**Scientist:** The target is a NIPSNAP domain-containing protein from Micrococcales.

Target sequence: MIVEMTRFRVRPGAEERAAEWMNFLRSNPEAFRETLEPEQMYVETIFSEVLDSVMYLYWYSVQGEGRRSVLESEHWLDAKHLEFWRECIDPEFPPQELTPQVHMAPERVEAAMRPRG

The starting design is a 66-residue minibinder: MTPEERAEERIRRAERRLAENKEALRRYEGGEGPRPAKSMVVYTMALIEAIEDLIARLKAWLRRRQ

A model of the two together, with the target as the first chain:
């Protein structure tokens, strides 16, 4: 089980494009969901904030340890997702990975976060 | 240090950074080591492109000054 919380900085001037990115994901929930299962992605949540006029996006995810990755995806939504990453995320700002301290869910939810077969 | 020498140093650093990130992506693809978070894989793909663009621009600038 991989639990992630990582902060990325949005490129100065790309704030509107980042909002379009979030709207794109919200507008394609079935396609988005289709990309999760092959990667054993149980939860993916994206947060945003603006601090001192700088926009940040945060990825929170809970993912299995299987080796199928987004690098292997032929799904059109993943290709579009990469496009937005290139346009929106500042390559000069190192990603800030938070260290998980406590991660907990009810037993029945944890049971659902296991590979089938 | 001349502007040309500074650009050459930036190219060397960028090339090392590029090689490191390409190796990281190769390891992700090959399943070597701990599985990275999805966001880090996609970020690394985007970063490689940005570094390649920087190197190309710096080399073009140096050629014009020769």
């Amino acid at each position: 089980m991989i639990v992630e919380m990582t902060r990325f900085r949005v490129r100065p001037g790309a704030e509107e494009r980042a909002a379009e990115w979030m709207n794109f994901l919200r507008s394609n929930p079935e396609a988005f969901r289709e990309t999760l299962e092959p990667e054993q992605m149980y939860v993916e949540t994206i947060f945003s904030e603006v601090l001192d006029s700088v926009m940040y996006l945060y990825w929170y995810s809970v993912q299995g340890e299987g080796r199928r990755s987004v690098l292997e995806s032929e799904h059109w939504l993943d290709a579009k997702h990469l496009e937005f990453w290139r346009e929106c995320i500042d390559p000069e700002f190192p990603p800030q990975e938070l260290t998980p301290q406590v991660h907990m869910a009810p037993e029945r939810v944890e049971a659902a976060m296991r590979p089938r077969g | 240090m001349t502007p040309e020498e500074r650009a050459e140093e930036r190219i060397r650093r960028a090339e090392r950074r590029l090689a490191e990130n390409k190796e990281a992506l190769r390891r992700y693809e090959g399943g070597e080591g701990p599985r990275p978070a999805k966001s880090m894989v996609v970020y690394t793909m985007a970063l490689i492109e940005a570094i390649e663009d920087l190197i190309a621009r710096l080399k073009a600038w140096l050629r014009r000054r020769q």

How does it sit on the target?

**Colleague:** The structures and binding effects are all computed, and would take experiments to confirm. The binder's second helix supplies most of the interface. Its Val41, Val42 and Met45 cover a patch formed by target Val70, Leu71 and Leu82, while its Ser39 and Tyr43 meet target Phe8 and Trp85. Binder Lys38 pairs with target glutamates, and Arg35, in the binder's loop, hydrogen-bonds to the target's backbone.

**Scientist:** What happens if that Arg35 goes to Met?

**Colleague:** The arginine bonds to the backbone of target Glu39, Gly64, Gly66 and Arg68. With methionine, predicted binding is about the same, so Arg35 stays. Met35 rests against target Ile2, Glu65 and Arg67 without those bonds, which suggests they are dispensable here.

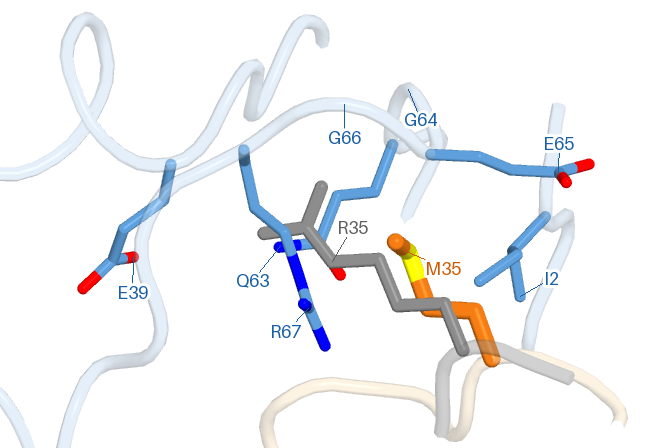
Binder Arg35 to Met, with the old side chain gray, the new one orange, and target residues including Ile2, Glu65 and Arg67 blue. Dashes in these pictures mark polar contacts in a single prediction; a bond that most other predictions lack is treated as absent in the text.

**Scientist:** And Glu29 to Ile, in the binder's first helix?

**Colleague:** Glu29 only grazes target Leu71. The candidate comes out level in the prediction and is set aside. Isoleucine makes fuller contact with that leucine, but the extra nonpolar surface apparently adds little.

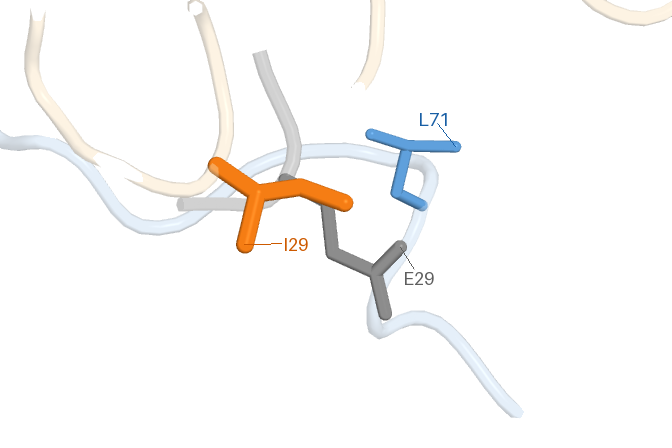
Binder Glu29 to Ile beside target Leu71.

**Scientist:** What about Val42 to Phe, in the second helix?

**Colleague:** The valine touches target Val70, Leu82 and Trp85. This candidate is predicted to bind more tightly and becomes the working design. Phenylalanine keeps those neighbours and also reaches target Asp78 and His81, so its ring probably fills space that valine leaves open.

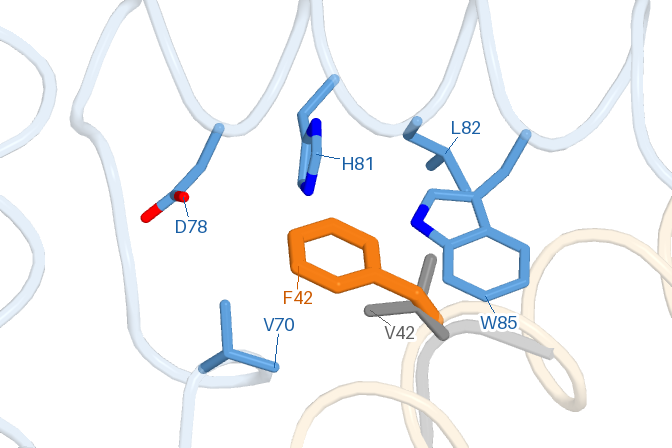
Binder Val42 to Phe among target Val70, Asp78, His81, Leu82 and Trp85.

**Scientist:** Further along that helix, how does Leu47 to Ala fare?

**Colleague:** Leu47 lies against Pro91 in a target loop. Predicted binding is far stronger with alanine, and the mutation is carried forward. Ala47 hardly reaches the proline, but binder Arg10 gains a salt bridge to target Glu92, and binder Arg17 trades its own bridge to Glu92 for contact with target Pro94. Binder Ser39 also regains a hydrogen bond to target Glu4 that was lost when Phe42 came in. The smaller side chain may let both helices settle against the target.

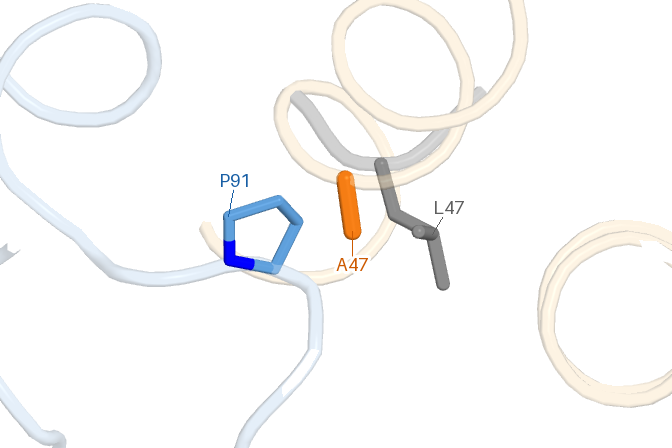
Binder Leu47 to Ala next to target Pro91.

**Scientist:** Suppose Arg35 to Lys is combined with Phe42 to Val.

**Colleague:** Arg35 holds the target's backbone, and Phe42 spans the patch from target Val70 to Trp85. The modelled interaction is essentially unchanged, so neither is adopted. Lysine keeps most of the backbone bonds, while valine gives up target Asp78 and His81. Binder Lys38 switches its salt bridge from target Glu44 to Asp78, which might compensate, but the contacts don't establish why losing the ring is tolerated here.

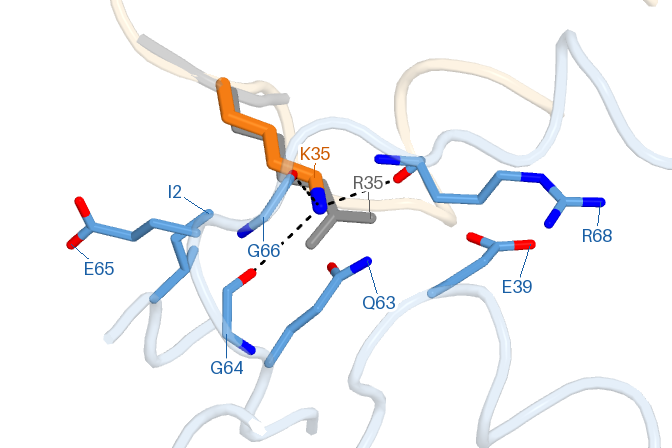
Binder Arg35 to Lys near target Glu39, Gly64, Gly66 and Arg68.

**Scientist:** What do Tyr28 to Ile and Met45 to Tyr do together?

**Colleague:** Tyr28, in the first helix, skims target Leu71, and Met45, in the second, covers target Leu71 and Leu82. The prediction shows no real change, and the working design stands. Ile28 just brushes target Ser69, while Tyr45 covers the same leucines as methionine, so the ring seems to find nothing extra.

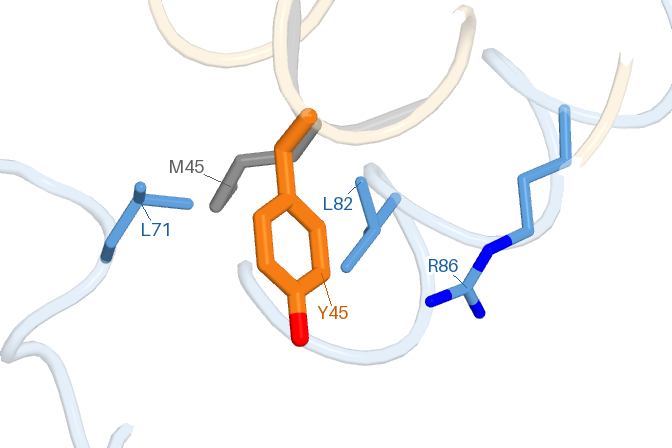
Binder Met45 to Tyr with target Leu71, Leu82 and Arg86.

**Scientist:** And Ala50 to Gly with Ile51 to Leu?

**Colleague:** Both of these second-helix residues touch target Pro91. The pair comes out ahead in the prediction and joins the working design. Gly50 has only glancing contact with target Arg11 and Pro91, Leu51 stays on the proline, and binder Ala47 now rests on it too. Glycine usually costs helix stability, but a closer fit around the proline may outweigh that. Neither mutation can be credited alone.

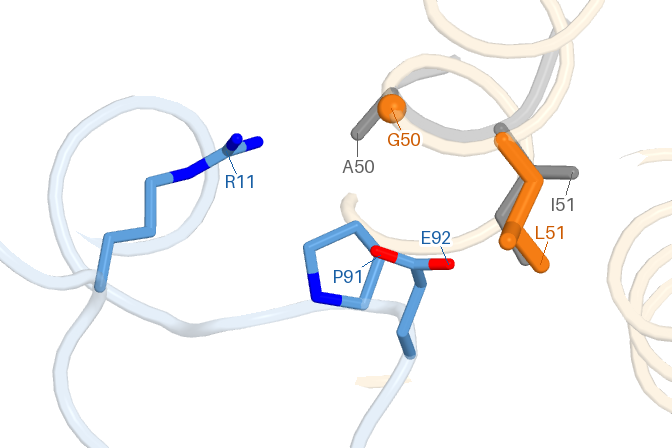
Binder Ala50 to Gly and Ile51 to Leu by target Arg11, Pro91 and Glu92.

**Scientist:** What does Tyr43 to Phe do?

**Colleague:** From the second helix, Tyr43 nestles among target Phe8, Trp85, Ile89 and Pro95 and hydrogen-bonds to the backbone of target Pro91. Predicted binding holds steady, and tyrosine is retained. Phenylalanine loses the bond but keeps the ring contacts and leans on Pro91, so the hydroxyl appears optional.

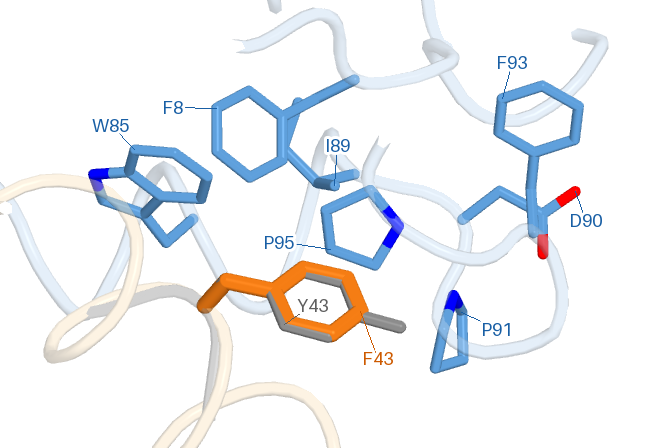
Binder Tyr43 to Phe among target Phe8, Trp85, Ile89, Pro91 and Pro95.

**Scientist:** And Tyr43 to Leu?

**Colleague:** This replaces the same tyrosine in that nonpolar pocket. The candidate is predicted to bind more weakly and is dropped. Leucine still touches target Phe8, Trp85 and Pro95, but loses Ile89 and the bond to Pro91. Since phenylalanine manages without that bond, the ring's reach and shape are probably what matter.

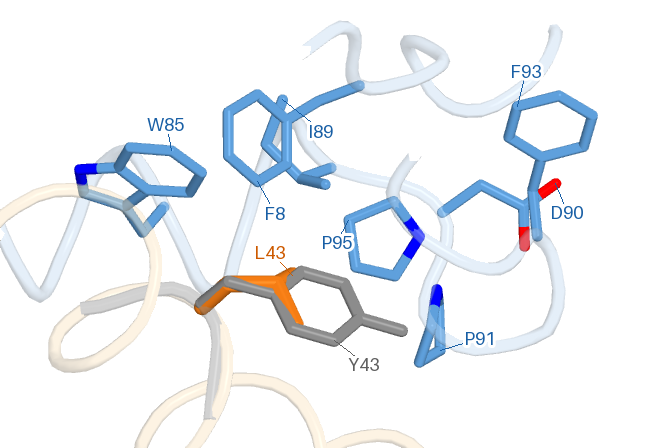
Binder Tyr43 to Leu with target Phe8, Trp85, Ile89, Pro91 and Pro95.

**Scientist:** In the first helix, what about Arg10 to Tyr?

**Colleague:** Arg10 forms a salt bridge with target Glu92. The modelled interaction gets weaker, so arginine stays. Tyrosine scarcely meets the glutamate and has no positive charge to offer it, which likely explains the loss.

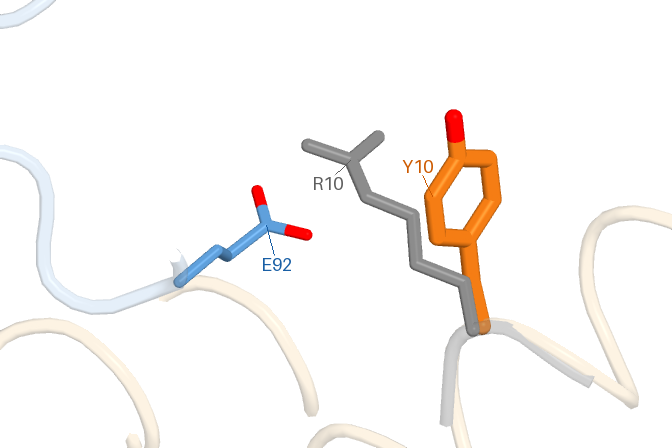
Binder Arg10 to Tyr beside target Glu92.

**Scientist:** How does Arg10 to Asp fare alongside Lys38 to Asn?

**Colleague:** Arg10 pairs with target Glu92. Lys38, early in the second helix, pairs with target Glu44 and touches Glu39, Met41 and Val70. This candidate comes out behind in the prediction and is not kept. Asp10 has no lasting target contact, while Asn38 hydrogen-bonds to target Glu39 and Gln63, and binder Arg35 loses its hold on both. Removing positive charges that face acidic residues is a plausible cause, though the mutations' shares can't be separated.

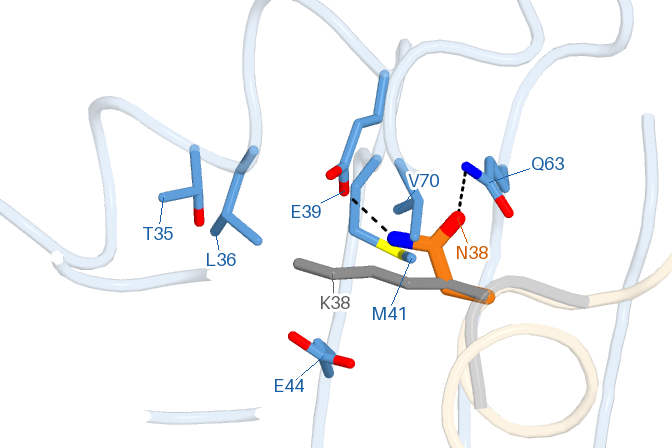
Binder Lys38 to Asn near target Glu39, Met41, Glu44, Gln63 and Val70.

**Scientist:** What about Arg17 to Glu with Glu49 to Arg?

**Colleague:** Arg17, in the first helix, bonds to the backbone of target Pro91 and touches Pro94. Glu49, in the second, forms a salt bridge with target Arg86. Predicted binding is much as before, and both original residues remain. Glu17 and Arg49 only graze target Pro94 and Arg86 respectively, so the lost contacts may contribute little overall.

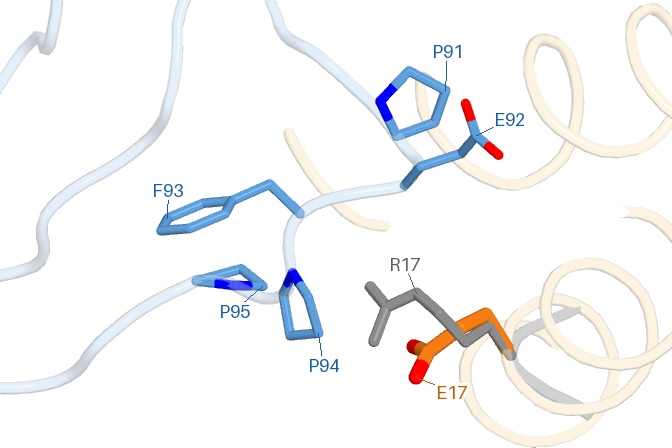
Binder Arg17 to Glu along the target loop from Pro91 to Pro95.

**Scientist:** And Glu49 to Asn by itself?

**Colleague:** Again the starting point is the salt bridge to target Arg86. The prediction is effectively a tie, leaving Glu49 in place. Asparagine hydrogen-bonds to the same arginine, suggesting that this position doesn't need a negative charge.

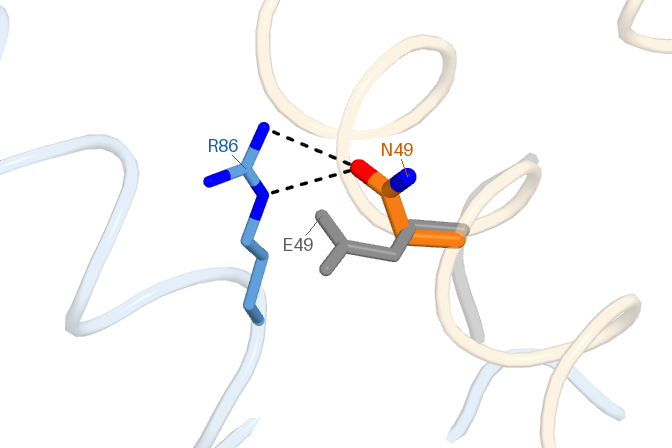
Binder Glu49 to Asn facing target Arg86.

**Scientist:** What comes of Glu29 to Asp?

**Colleague:** Glu29 has only marginal contact with target Leu71. The modelled interaction hardly moves, and the mutation is left out. Aspartate is just as marginal, which fits with the isoleucine result in suggesting a peripheral position.

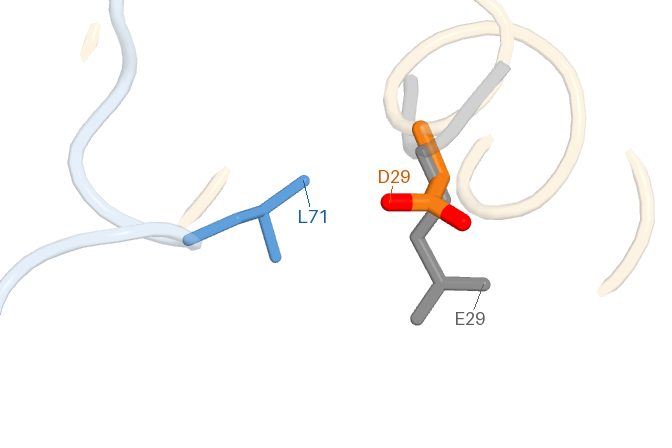
Binder Glu29 to Asp near target Leu71.

**Scientist:** How about Gly31 to Pro with Lys38 to Arg?

**Colleague:** Gly31, in the binder's loop, brushes target Arg67, and Lys38 pairs with target Glu44. The candidate is predicted to bind about as tightly as the working design, which is kept. Pro31 makes no stable contact. Arg38 hydrogen-bonds to target Thr35 and forms salt bridges with Glu39 and Asp78, but binder Arg35 loses target Ile2, Glu39 and Gln63. The gains and losses may cancel.

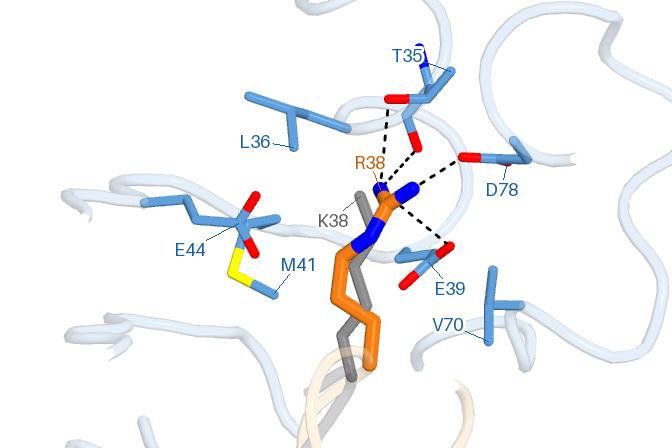
Binder Lys38 to Arg among target Thr35, Glu39, Glu44 and Asp78.

**Scientist:** What happens with Met40 to His and Leu51 to Trp?

**Colleague:** Both sit in the second helix, Met40 against target Phe8, Pro95 and Glu97, and Leu51 against target Pro91. Predicted binding is far weaker, and the pair is discarded. His40 hydrogen-bonds to target Thr6 but leaves Phe8 and Pro95. Trp51 touches target Pro91 and Glu92, while binder Arg10 loses its salt bridge and binder Arg17 and Ala47 lose their packing against that loop. Lost nonpolar contact at position 40, crowding at 51, or both could be responsible.

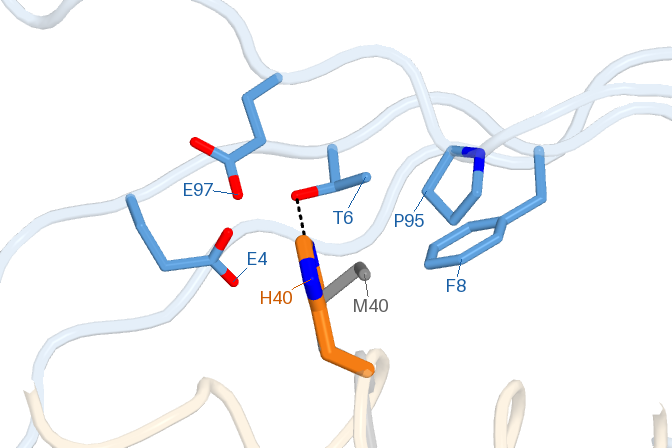
Binder Met40 to His with target Thr6, Phe8, Pro95 and Glu97.

**Scientist:** And Phe42 to Trp?

**Colleague:** Phe42 contacts target Val70, Asp78, His81, Leu82 and Trp85. The two come out even in the prediction, so phenylalanine stays. Tryptophan meets the same residues, and binder Arg35 loses some of its bonds to the target's backbone. The larger ring seems to fit without any net benefit.

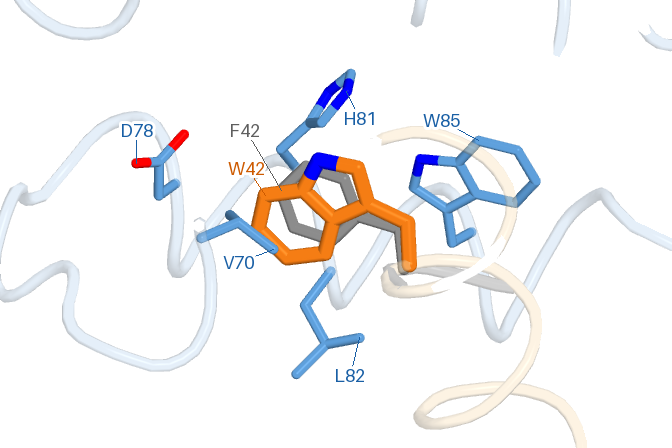
Binder Phe42 to Trp among target Val70, Asp78, His81, Leu82 and Trp85.

**Scientist:** Which design ranks best overall?

**Colleague:** The one carrying Val42 to Phe, Leu47 to Ala, Ala50 to Gly and Ile51 to Leu. It is predicted to bind far more tightly than the start, and its interface is modelled with confidence.

Its sequence is: MTPEERAEERIRRAERRLAENKEALRRYEGGEGPRPAKSMVFYTMAAIEGLEDLIARLKAWLRRRQ

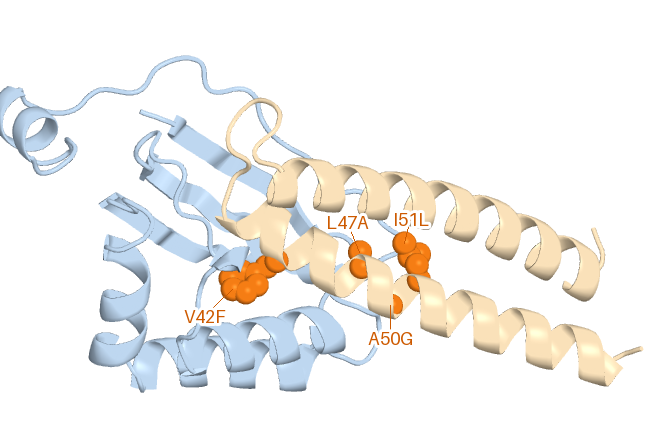
The final complex, with the target pale blue, the binder pale orange, and side chains that differ from the start as orange spheres.

**Scientist:** So what does this target want from a binder?

**Colleague:** The predictions favor a helix with aromatic rings at binder positions 42 and 43, both against target Trp85. Tyr or Phe serves at 43, and Phe or Trp at 42, although valine there comes out level when paired with Lys35. Near target Pro91 they favor little bulk, most clearly alanine at binder 47, and also Gly50 together with Leu51.

They also favor arginine at binder 10, facing target Glu92. A positive side chain at binder 38 and methionine at 40 look suitable, though that evidence comes from paired mutations. Binder positions 29, 35 and 49 are tolerant, so a hydrogen bond or salt bridge in a model isn't necessarily needed. The predictions argue against leucine at 43 or 47, removing the positive charge at 10, and combining histidine at 40 with tryptophan at 51.